The target is a DinB-like domain-containing protein from a Chloroflexota bacterium, and the sequence used may be a single domain of it. The binding site is a largely helical surface, formed by a stretch near the N-terminus and a longer one toward the C-terminus, with loops at its edges.

Target sequence: MQETLLNNNSPITLLTIDAVKNFQLAVNSVPAPGLGGAIGRLNSVRSTILHIIDQLDCVISIISETEQSFHLNTEIETIDFHKLTSLLNFHSEKIITLCKNITNVKLTQPIQTFTPSIIPSQYNGASCEQLLSWTIAHLFIHTGEISTIAFLMGAQDITLPGKMQASLKKT

Starting binder, a 64-residue minibinder: MSLRVRNLINYLNYLKNIKRKYGDMSRKTIELIVKGLIEMVKEDEDYSDEDIEILEKAMEKVLR

The predicted pose of the binder on its target:
């Protein structure tokens, strides 16, 4: 019963899900707007979240061979923070579901060529697994950036996202 | 050490634990992730040469 929930034994899918969830936790640690002096830092958080949404949408579309559903425009760049985090959660759920259902065969298959975008062109013709490994690294770099910004904005429990990241599989 | 560098070291320690748990099954995956991380860090002006040296030493321990 439990083994049928994993379509593969590769740790790449578990690490991708973990990376996505840790990014969401870092975003959720950002203090509410209106904690003093933080407008520039909040704009940096918004830009980073949009960047990650774009990444997730691109990766999902390439692996699933579907059309992208996210396009940056002036309306998206100015939506309120709650709507922005809801959009992040939507794309996060999509890649988590993709990871839960992807097979080992699909993971080893080459991805089709894509037009250069947020994903570096060296991944054209790479395997799905290689694309996910880049996705994990990219997510974690920006998780660290968000965690740093949250600390600078006055988050009192800033070590919680970092400790949660380090302790998810600690033993 | 900056919070940013500390968060990366915590993640590298997590990857080391994953490598220990999954052994050879995870080795290639972890190598690819670590390679991506150092490339991104080296392209970012906000990481000093000292930061990069600290991170490279930690990455060597993960890949060992």
């Amino acid at each position: 019963m439990q083994e049928t929930l994993l379509n593969n034994n590769s740790p790449i899918t578990l690490l991708t899900i973990d990376a996505v969830k840790n990014f969401q936790l870092a975003v959720n640690s950002v203090p509410a707007p209106g904690l003093g002096g933080a407008i520039g830092r909040l704009n940096s958080v918004r830009s980073t979240i949009l960047h990650i949404i774009d990444q997730l949408d691109c990766v999902i579309s390439i692996i699933s061979e579907t059309e992208q559903s996210f396009h940056l425009n002036t309306e998206i760049e100015t939506i309120d923070f709650h709507k922005l985090t809801s959009l992040l959660n939507f794309h996060s759920e999509k890649i988590i579901t993709l990871c839960k259902n992807i097979t080992n065969v699909k993971l080893t298959q080459p991805i089709q060529t894509f037009t250069p975008s947020i994903i570096p062109s060296q991944y054209n013709g790479a395997s799905c697994e290689q694309l996910l490994s880049w996705t994990i690294a990219h997510l974690f770099i920006h998780t660290g950036e968000i965690s740093t910004i949250a600390f600078l904005m006055g988050a009192q429990d800033i070590t919680l996202p970092g400790k949660m990241q380090a302790s998810l599989k600690k033993t | 050490m900056s919070l940013r560098v500390r968060n990366l070291i915590n993640y590298l320690n997590y990857l080391k634990n994953i490598k220990r748990k999954y052994g050879d099954m995870s080795r290639k995956t972890i190598e690819l992730i670590v390679k991506g991380l150092i490339e991104m860090v080296k392209e970012d002006e906000d990481y000093s040469d000292e930061d990069i040296e600290i991170l490279e030493k930690a990455m060597e321990k993960v890949l060992r």

The starting binder meets the site with two helices. Helix 1 contacts target L15, D18, F140 and T148, while helix 2 contacts target I12 and a run of residues from Q130 to I141. All structures and effects on binding described here are computational predictions, not measurements. Each design adds one edit to the running best, which at first is the starting binder.

## Design 1: M25E

M25, on binder helix 2, only grazes target N9 and P11. When placed in the starting binder, M25E favorably shifts predicted binding, and the design becomes the running best. E25 rests against target P11, with no salt bridge seen. Glutamate may suit this edge of the site because its methylene groups can cover the proline ring while its charge stays in water.

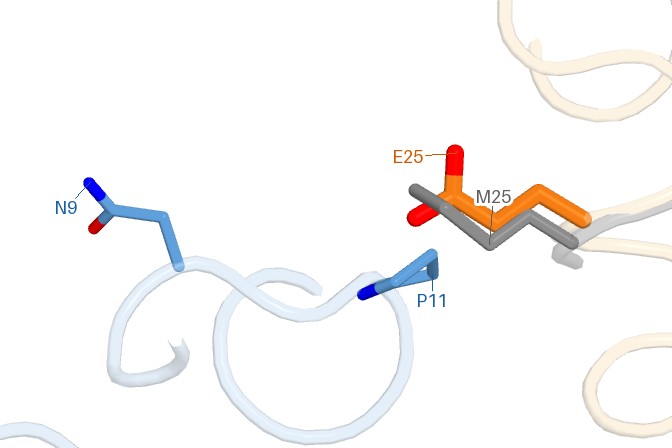
M25E beside target N9 and P11, with the old side chain in gray, the new one in orange and target residues in blue. Dashes in these pictures mark polar contacts in a single prediction; the description keeps to bonds found in a majority of the models.

## Design 2: L32I

The edit L32I alters a helix 2 leucine that lies against target Q130 and S133. This binder is predicted to bind more weakly than the running best, so L32 stays. I32 keeps the same partners and binder Y14 gains contact with target F140, but the salt bridge from binder K28 to target E129 disappears. Branching closer to the backbone may disturb the local fit enough to break that pair.

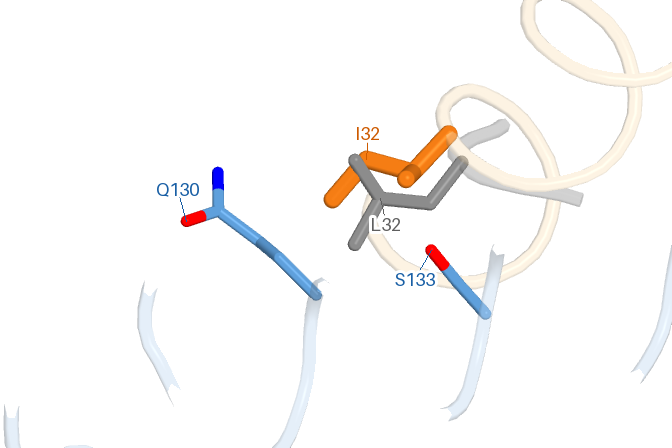
L32I with target Q130 and S133.

## Design 3: L37R

Binder L37, on helix 2, sits against target A137 and I141. According to the prediction, L37R makes the binder much worse at holding the target, and the edit is dropped. The variant cannot be placed on the target with confidence, so its contacts are unknown. A long, charged side chain is probably hard to accommodate against these nonpolar residues.

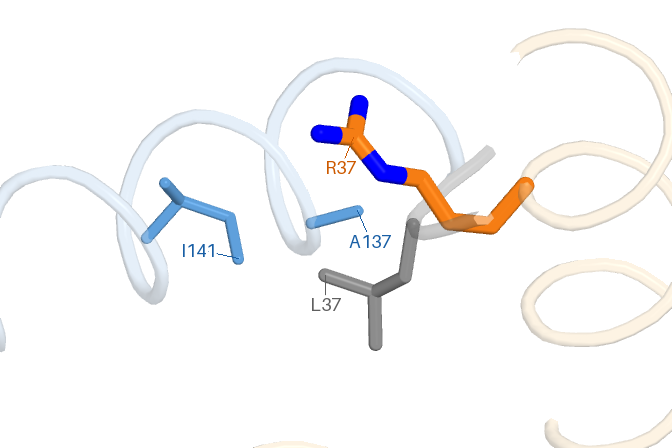
L37R with target A137 and I141.

## Design 4: L3F

Near the start of helix 1, binder L3 touches target T148 and F151. Placed in the running best, L3F produces a large favorable shift in predicted binding and is carried forward alongside E25. F3 keeps those partners and also reaches target S147, I158 and L160. The broad aromatic ring appears to fill a mostly nonpolar space between helix and loop that leucine only partly occupies.

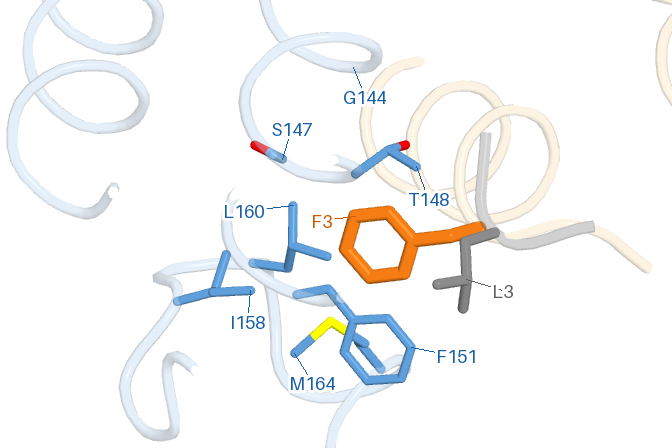
L3F among target residues including S147, T148, F151, I158 and L160.

## Design 5: Y11N

Y11N replaces a helix 1 tyrosine that contacts target F140 and T143. This binder is expected to bind about as strongly as the running best, and the edit is not adopted. N11 still touches F140 but not T143, while binder Y14 and I18 pick up target L168. These added contacts may offset the loss of the ring in this background.

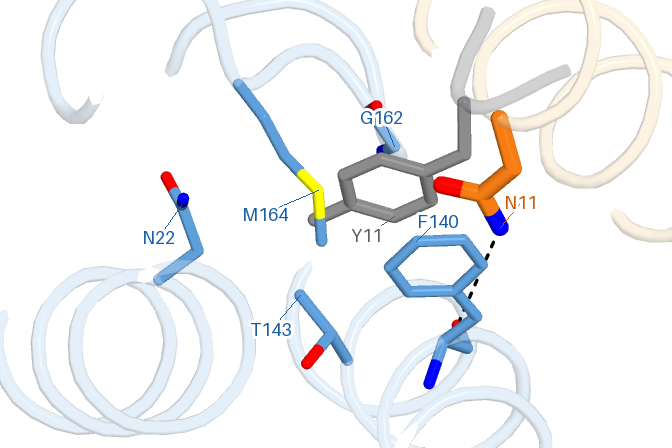
Y11N with nearby target residues, including F140 and T143.

## Design 6: L37R

L37R now enters the binder carrying F3, where L37 still lies against target A137 and I141. The prediction again makes the variant much worse at holding the target, and leucine is kept. As before, no reliable bound arrangement emerges. The added packing at binder position 3 apparently cannot make up for arginine on this nonpolar patch.

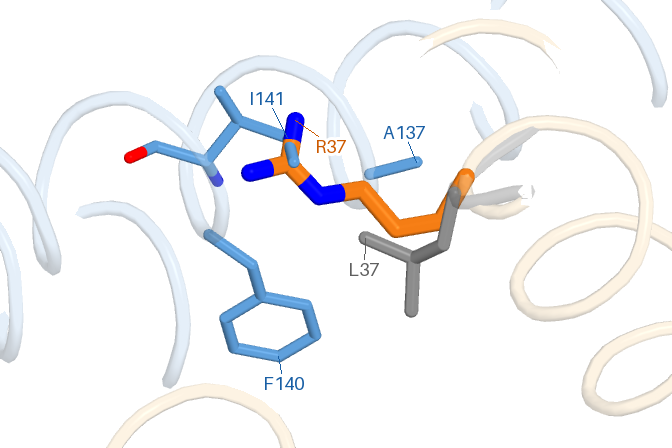
L37R laid onto the earlier design's pose, with target A137, F140 and I141.

## Design 7: L37A

L37A shortens the same binder side chain, which covers target A137 and I141, to a methyl group. In the running best, it shifts predicted binding very unfavorably and is discarded. A37 makes only faint contact with either residue. Alanine is nonpolar and suits a helix, so the likely cost is the space it leaves unfilled.

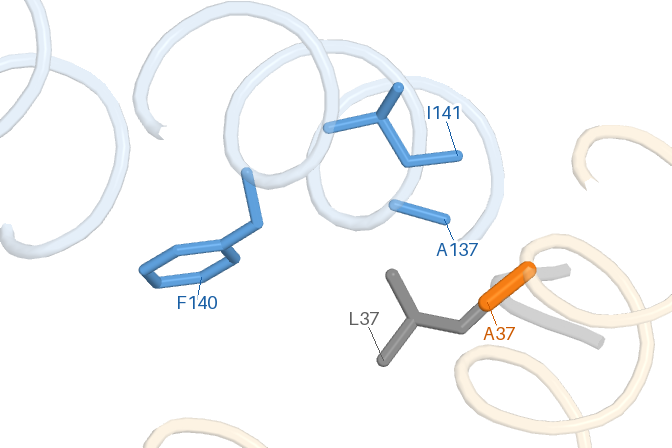
L37A with target A137, F140 and I141.

## Design 8: N7D

Binder N7, on helix 1, rests against target G144, and N7D gives it a negative charge with little change in size. This binder is predicted to bind far more weakly than the running best, which is unchanged. D7 leaves G144 and only brushes target F140 and P161, while binder L8 gains contact with F140. A carboxylate is costly to remove from water, and no positive partner appears here to repay that cost.

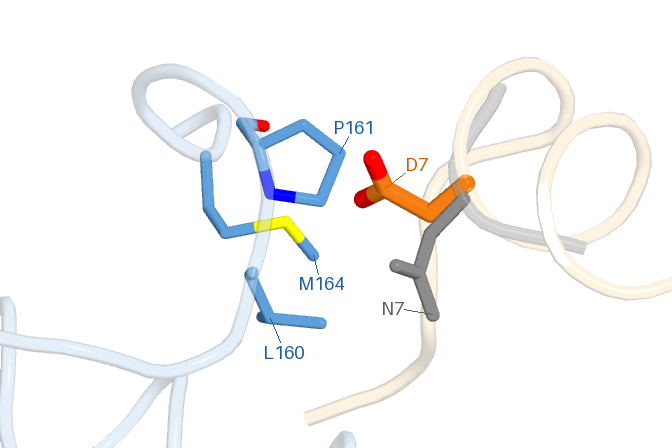
N7D with target L160, P161 and M164, the old binder laid onto the new pose.

## Design 9: L37Y

L37Y puts an aromatic ring where binder L37 meets target A137 and I141. According to the prediction, the edit leaves the binder much worse at holding the target, so it is not kept. Y37 touches both residues and adds target F140, so the loss does not come from missing partners. Together with arginine and alanine, tyrosine suggests a space that needs a nonpolar side chain close to leucine in size and shape.

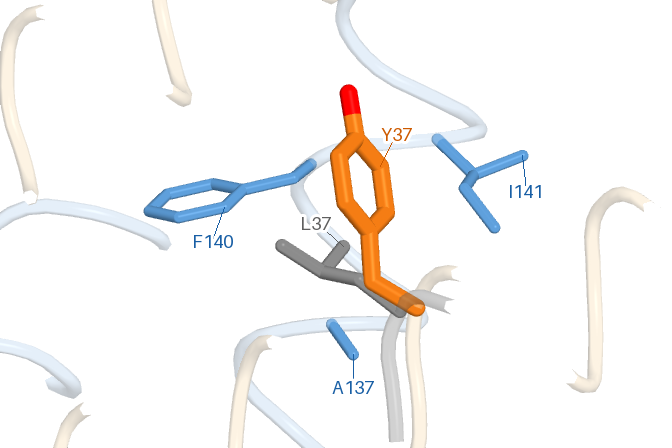
L37Y with target A137, F140 and I141.

## Design 10: R6Y

R6, on binder helix 1, makes no lasting contact with the target. Introducing R6Y into the running best unfavorably shifts predicted binding, and arginine remains. Y6 does not settle against the target either, so the contacts do not explain the result.

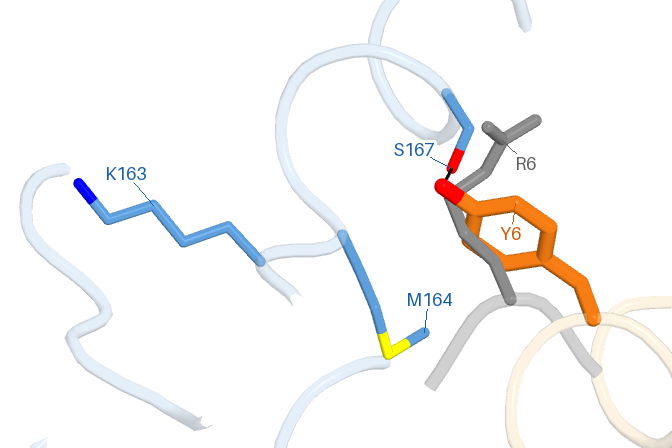
R6Y with target K163, M164 and S167.

## Design 11: E39I

E39I replaces a helix 2 glutamate that forms a hydrogen bond with target Q122. The computed binding is weaker than that of the running best, and the edit is set aside. I39 lies against target P120 and Q122, and the binder moves on the target. Isoleucine cannot hydrogen bond through its side chain, and its nonpolar contact seems a poor substitute.

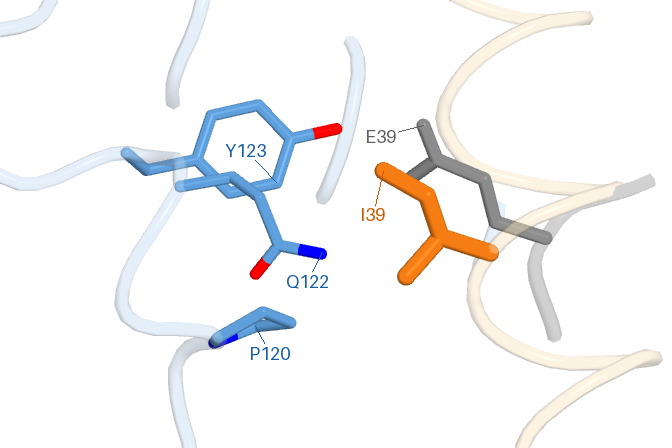
E39I with target P120, Q122 and Y123.

## Design 12: K28L

Binder K28, on helix 2, lies along target E129 and forms a salt bridge with it. K28L is predicted to make the binder much worse at holding the target, so lysine stays. L28 has no persistent partner on the target. Shorter and uncharged, it cannot replace the ion pair, whose loss also accompanies the weaker prediction for L32I.

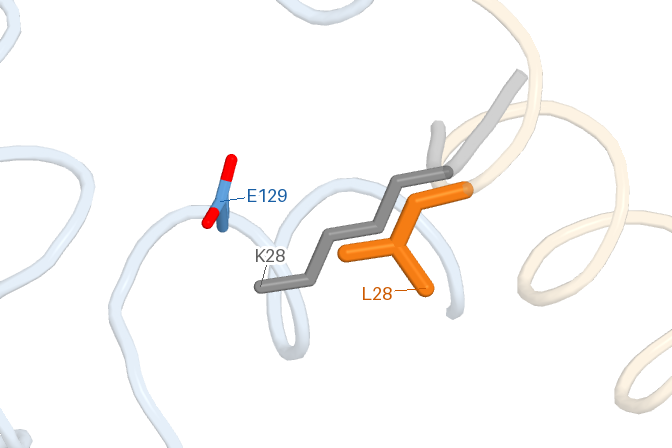
K28L with target E129.

## Design 13: I18T

On helix 1, binder I18 contacts target L15. I18T, when placed in the running best, moves predicted binding in an unfavorable direction and is not carried forward. T18 still touches the same leucine. Threonine keeps the branched shape but is smaller and bears a hydroxyl, so it probably covers this hydrophobic residue less well.

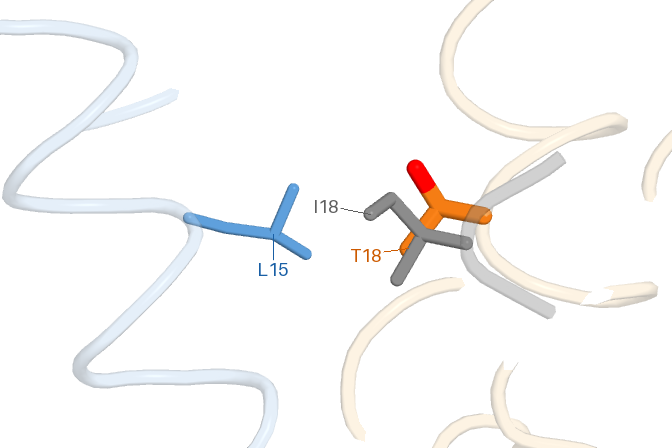
I18T with target L15.

## Design 14: E39K

E39K reverses the charge of the binder residue that hydrogen bonds to target Q122. This binder is expected to bind more weakly than the running best, and E39 is retained. K39 touches Q122 without the hydrogen bond, and binder L8 gains contact with target F140. Neither lysine nor isoleucine can accept a side-chain hydrogen bond, which suggests that an acceptor is what this position needs.

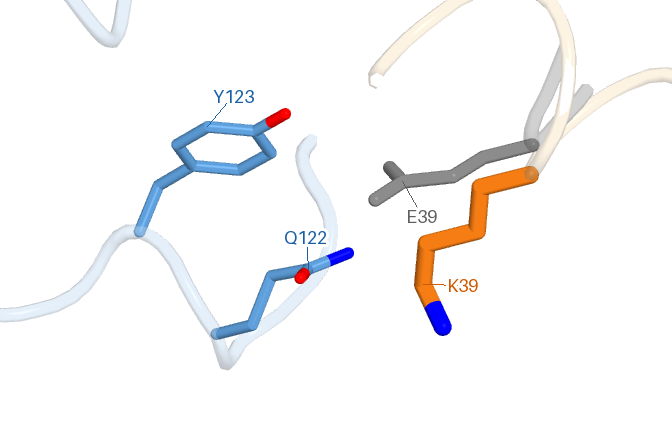
E39K with target Q122 and Y123.

## Design 15: R4S

Binder R4, on helix 1, forms a salt bridge with target E145. According to the prediction, R4S makes the binder far worse at holding the target, and the edit is dropped. S4 has no stable contact with the target, and the binder changes position. Binder F3 loses target T148, binder N7 loses target G144, and binder L8 loses target I141. The salt bridge may therefore anchor this end of the helix and keep its neighbors in place.

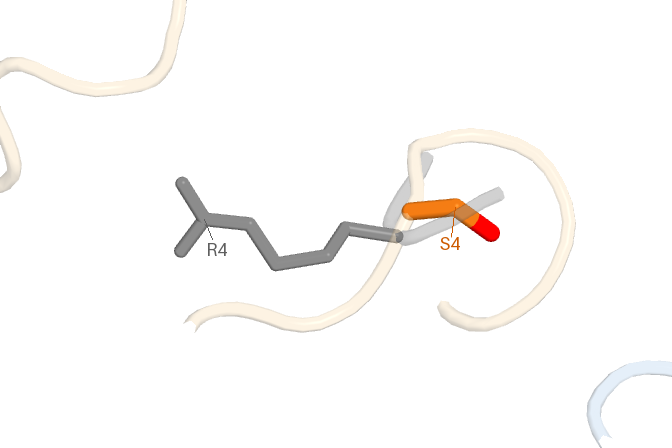
R4S with the old binder laid onto the new pose, and no target residue near enough to draw.

## Design 16: V41P

V41, on binder helix 2, makes only slight contact with target I141. In the running best, V41P causes a large unfavorable shift in predicted binding, so valine stays. P41 touches I141 just as lightly, and the contacts offer no explanation. Proline lacks the backbone NH needed for helical hydrogen bonding, so it may distort the helix that presents binder L37 and M40.

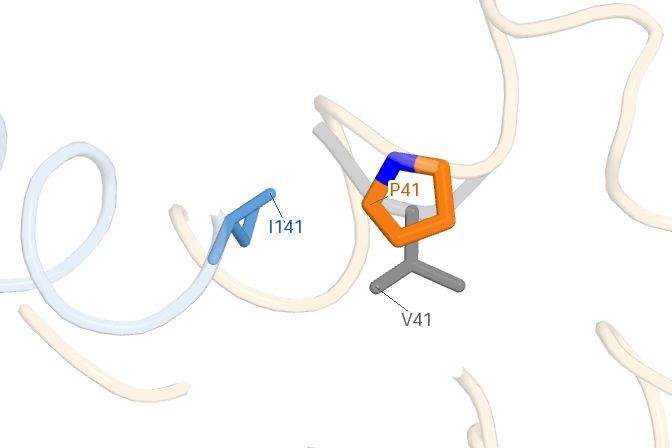
V41P with target I141.

## Design 17: N7Q

N7Q lengthens the binder amide that rests against target G144 by one methylene group. This binder is predicted to bind more strongly than the running best and replaces it. Q7 contacts target L160 instead of G144, and binder L8 switches from target I141 to F140. L8 also reaches F140 with N7D and E39K, so that contact is unlikely to explain the gain alone. More plausibly, glutamine extends to the loop while avoiding the charge that aspartate brings.

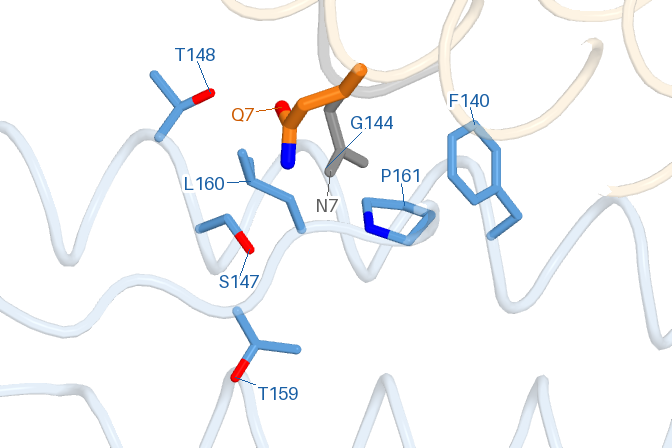
N7Q among target residues including F140, G144 and L160.

## Design 18: Y11N

Y11N now enters the binder carrying Q7, where Y11 lies against target F140. The prediction makes this variant worse at holding the target, and tyrosine is kept. N11 still touches F140, and helix 1 gains contacts from binder Q7, L8 and Y14 to target G144, I141 and L15, respectively. However, binder Y22 loses target P11, and binder K28 and L32 no longer pack against target E129. The same edit is about neutral with N7, so the value of the ring seems to depend on its neighbors.

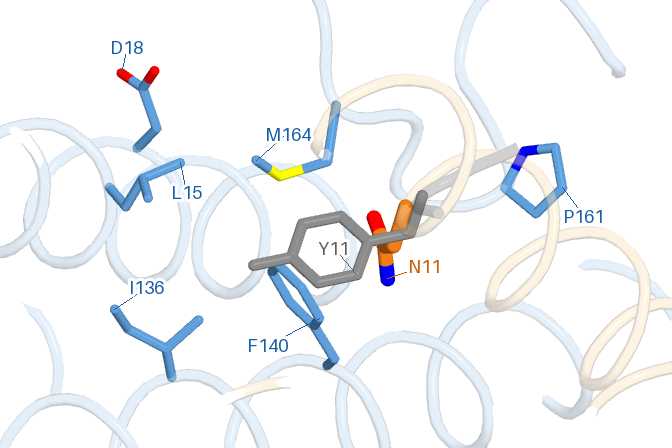
Y11N with surrounding target residues, including L15, I136 and F140.

## What the target wants from a binder

The best binder overall is design 17, which carries M25E, L3F and N7Q. Its predicted binding is far better than that of the starting binder, and its interface is modelled with confidence.

Final sequence: MSFRVRQLINYLNYLKNIKRKYGDESRKTIELIVKGLIEMVKEDEDYSDEDIEILEKAMEKVLR

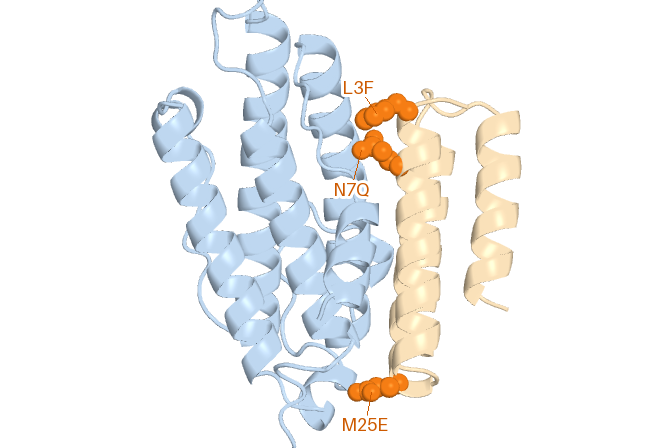
The whole final complex, with the target in pale blue, the binder in pale orange and side chains that differ from the start as orange spheres.

On binder helix 1, the predictions favor a large aromatic residue at position 3, against target S147 and T148, and a long, neutral amide at position 7, reaching target L160. They also favor isoleucine at position 18 against target L15 and, with Q7 present, tyrosine at position 11 against target F140. On helix 2, they favor leucine at position 37, over target A137 and I141, and leucine rather than isoleucine at position 32. Binder I33 and M40 contact the same target helix, but no edit tests them.

Around this nonpolar core, the predictions favor positive side chains at binder positions 4 and 28, facing target E145 and E129. Glutamate is preferred at position 25, beside target P11, and at position 39, near target Q122. Of these residues, K28 keeps its salt bridge in the final model, while the case for R4 and E39 rests on the earlier designs.

The predictions disfavor charged, very small or bulky aromatic replacements for binder L37, aspartate at position 7, tyrosine at position 6, proline at position 41 and removal of either salt bridge. Added contacts alone do not ensure better predicted binding, which seems to depend on matching each side chain's size and polarity to the surface it faces.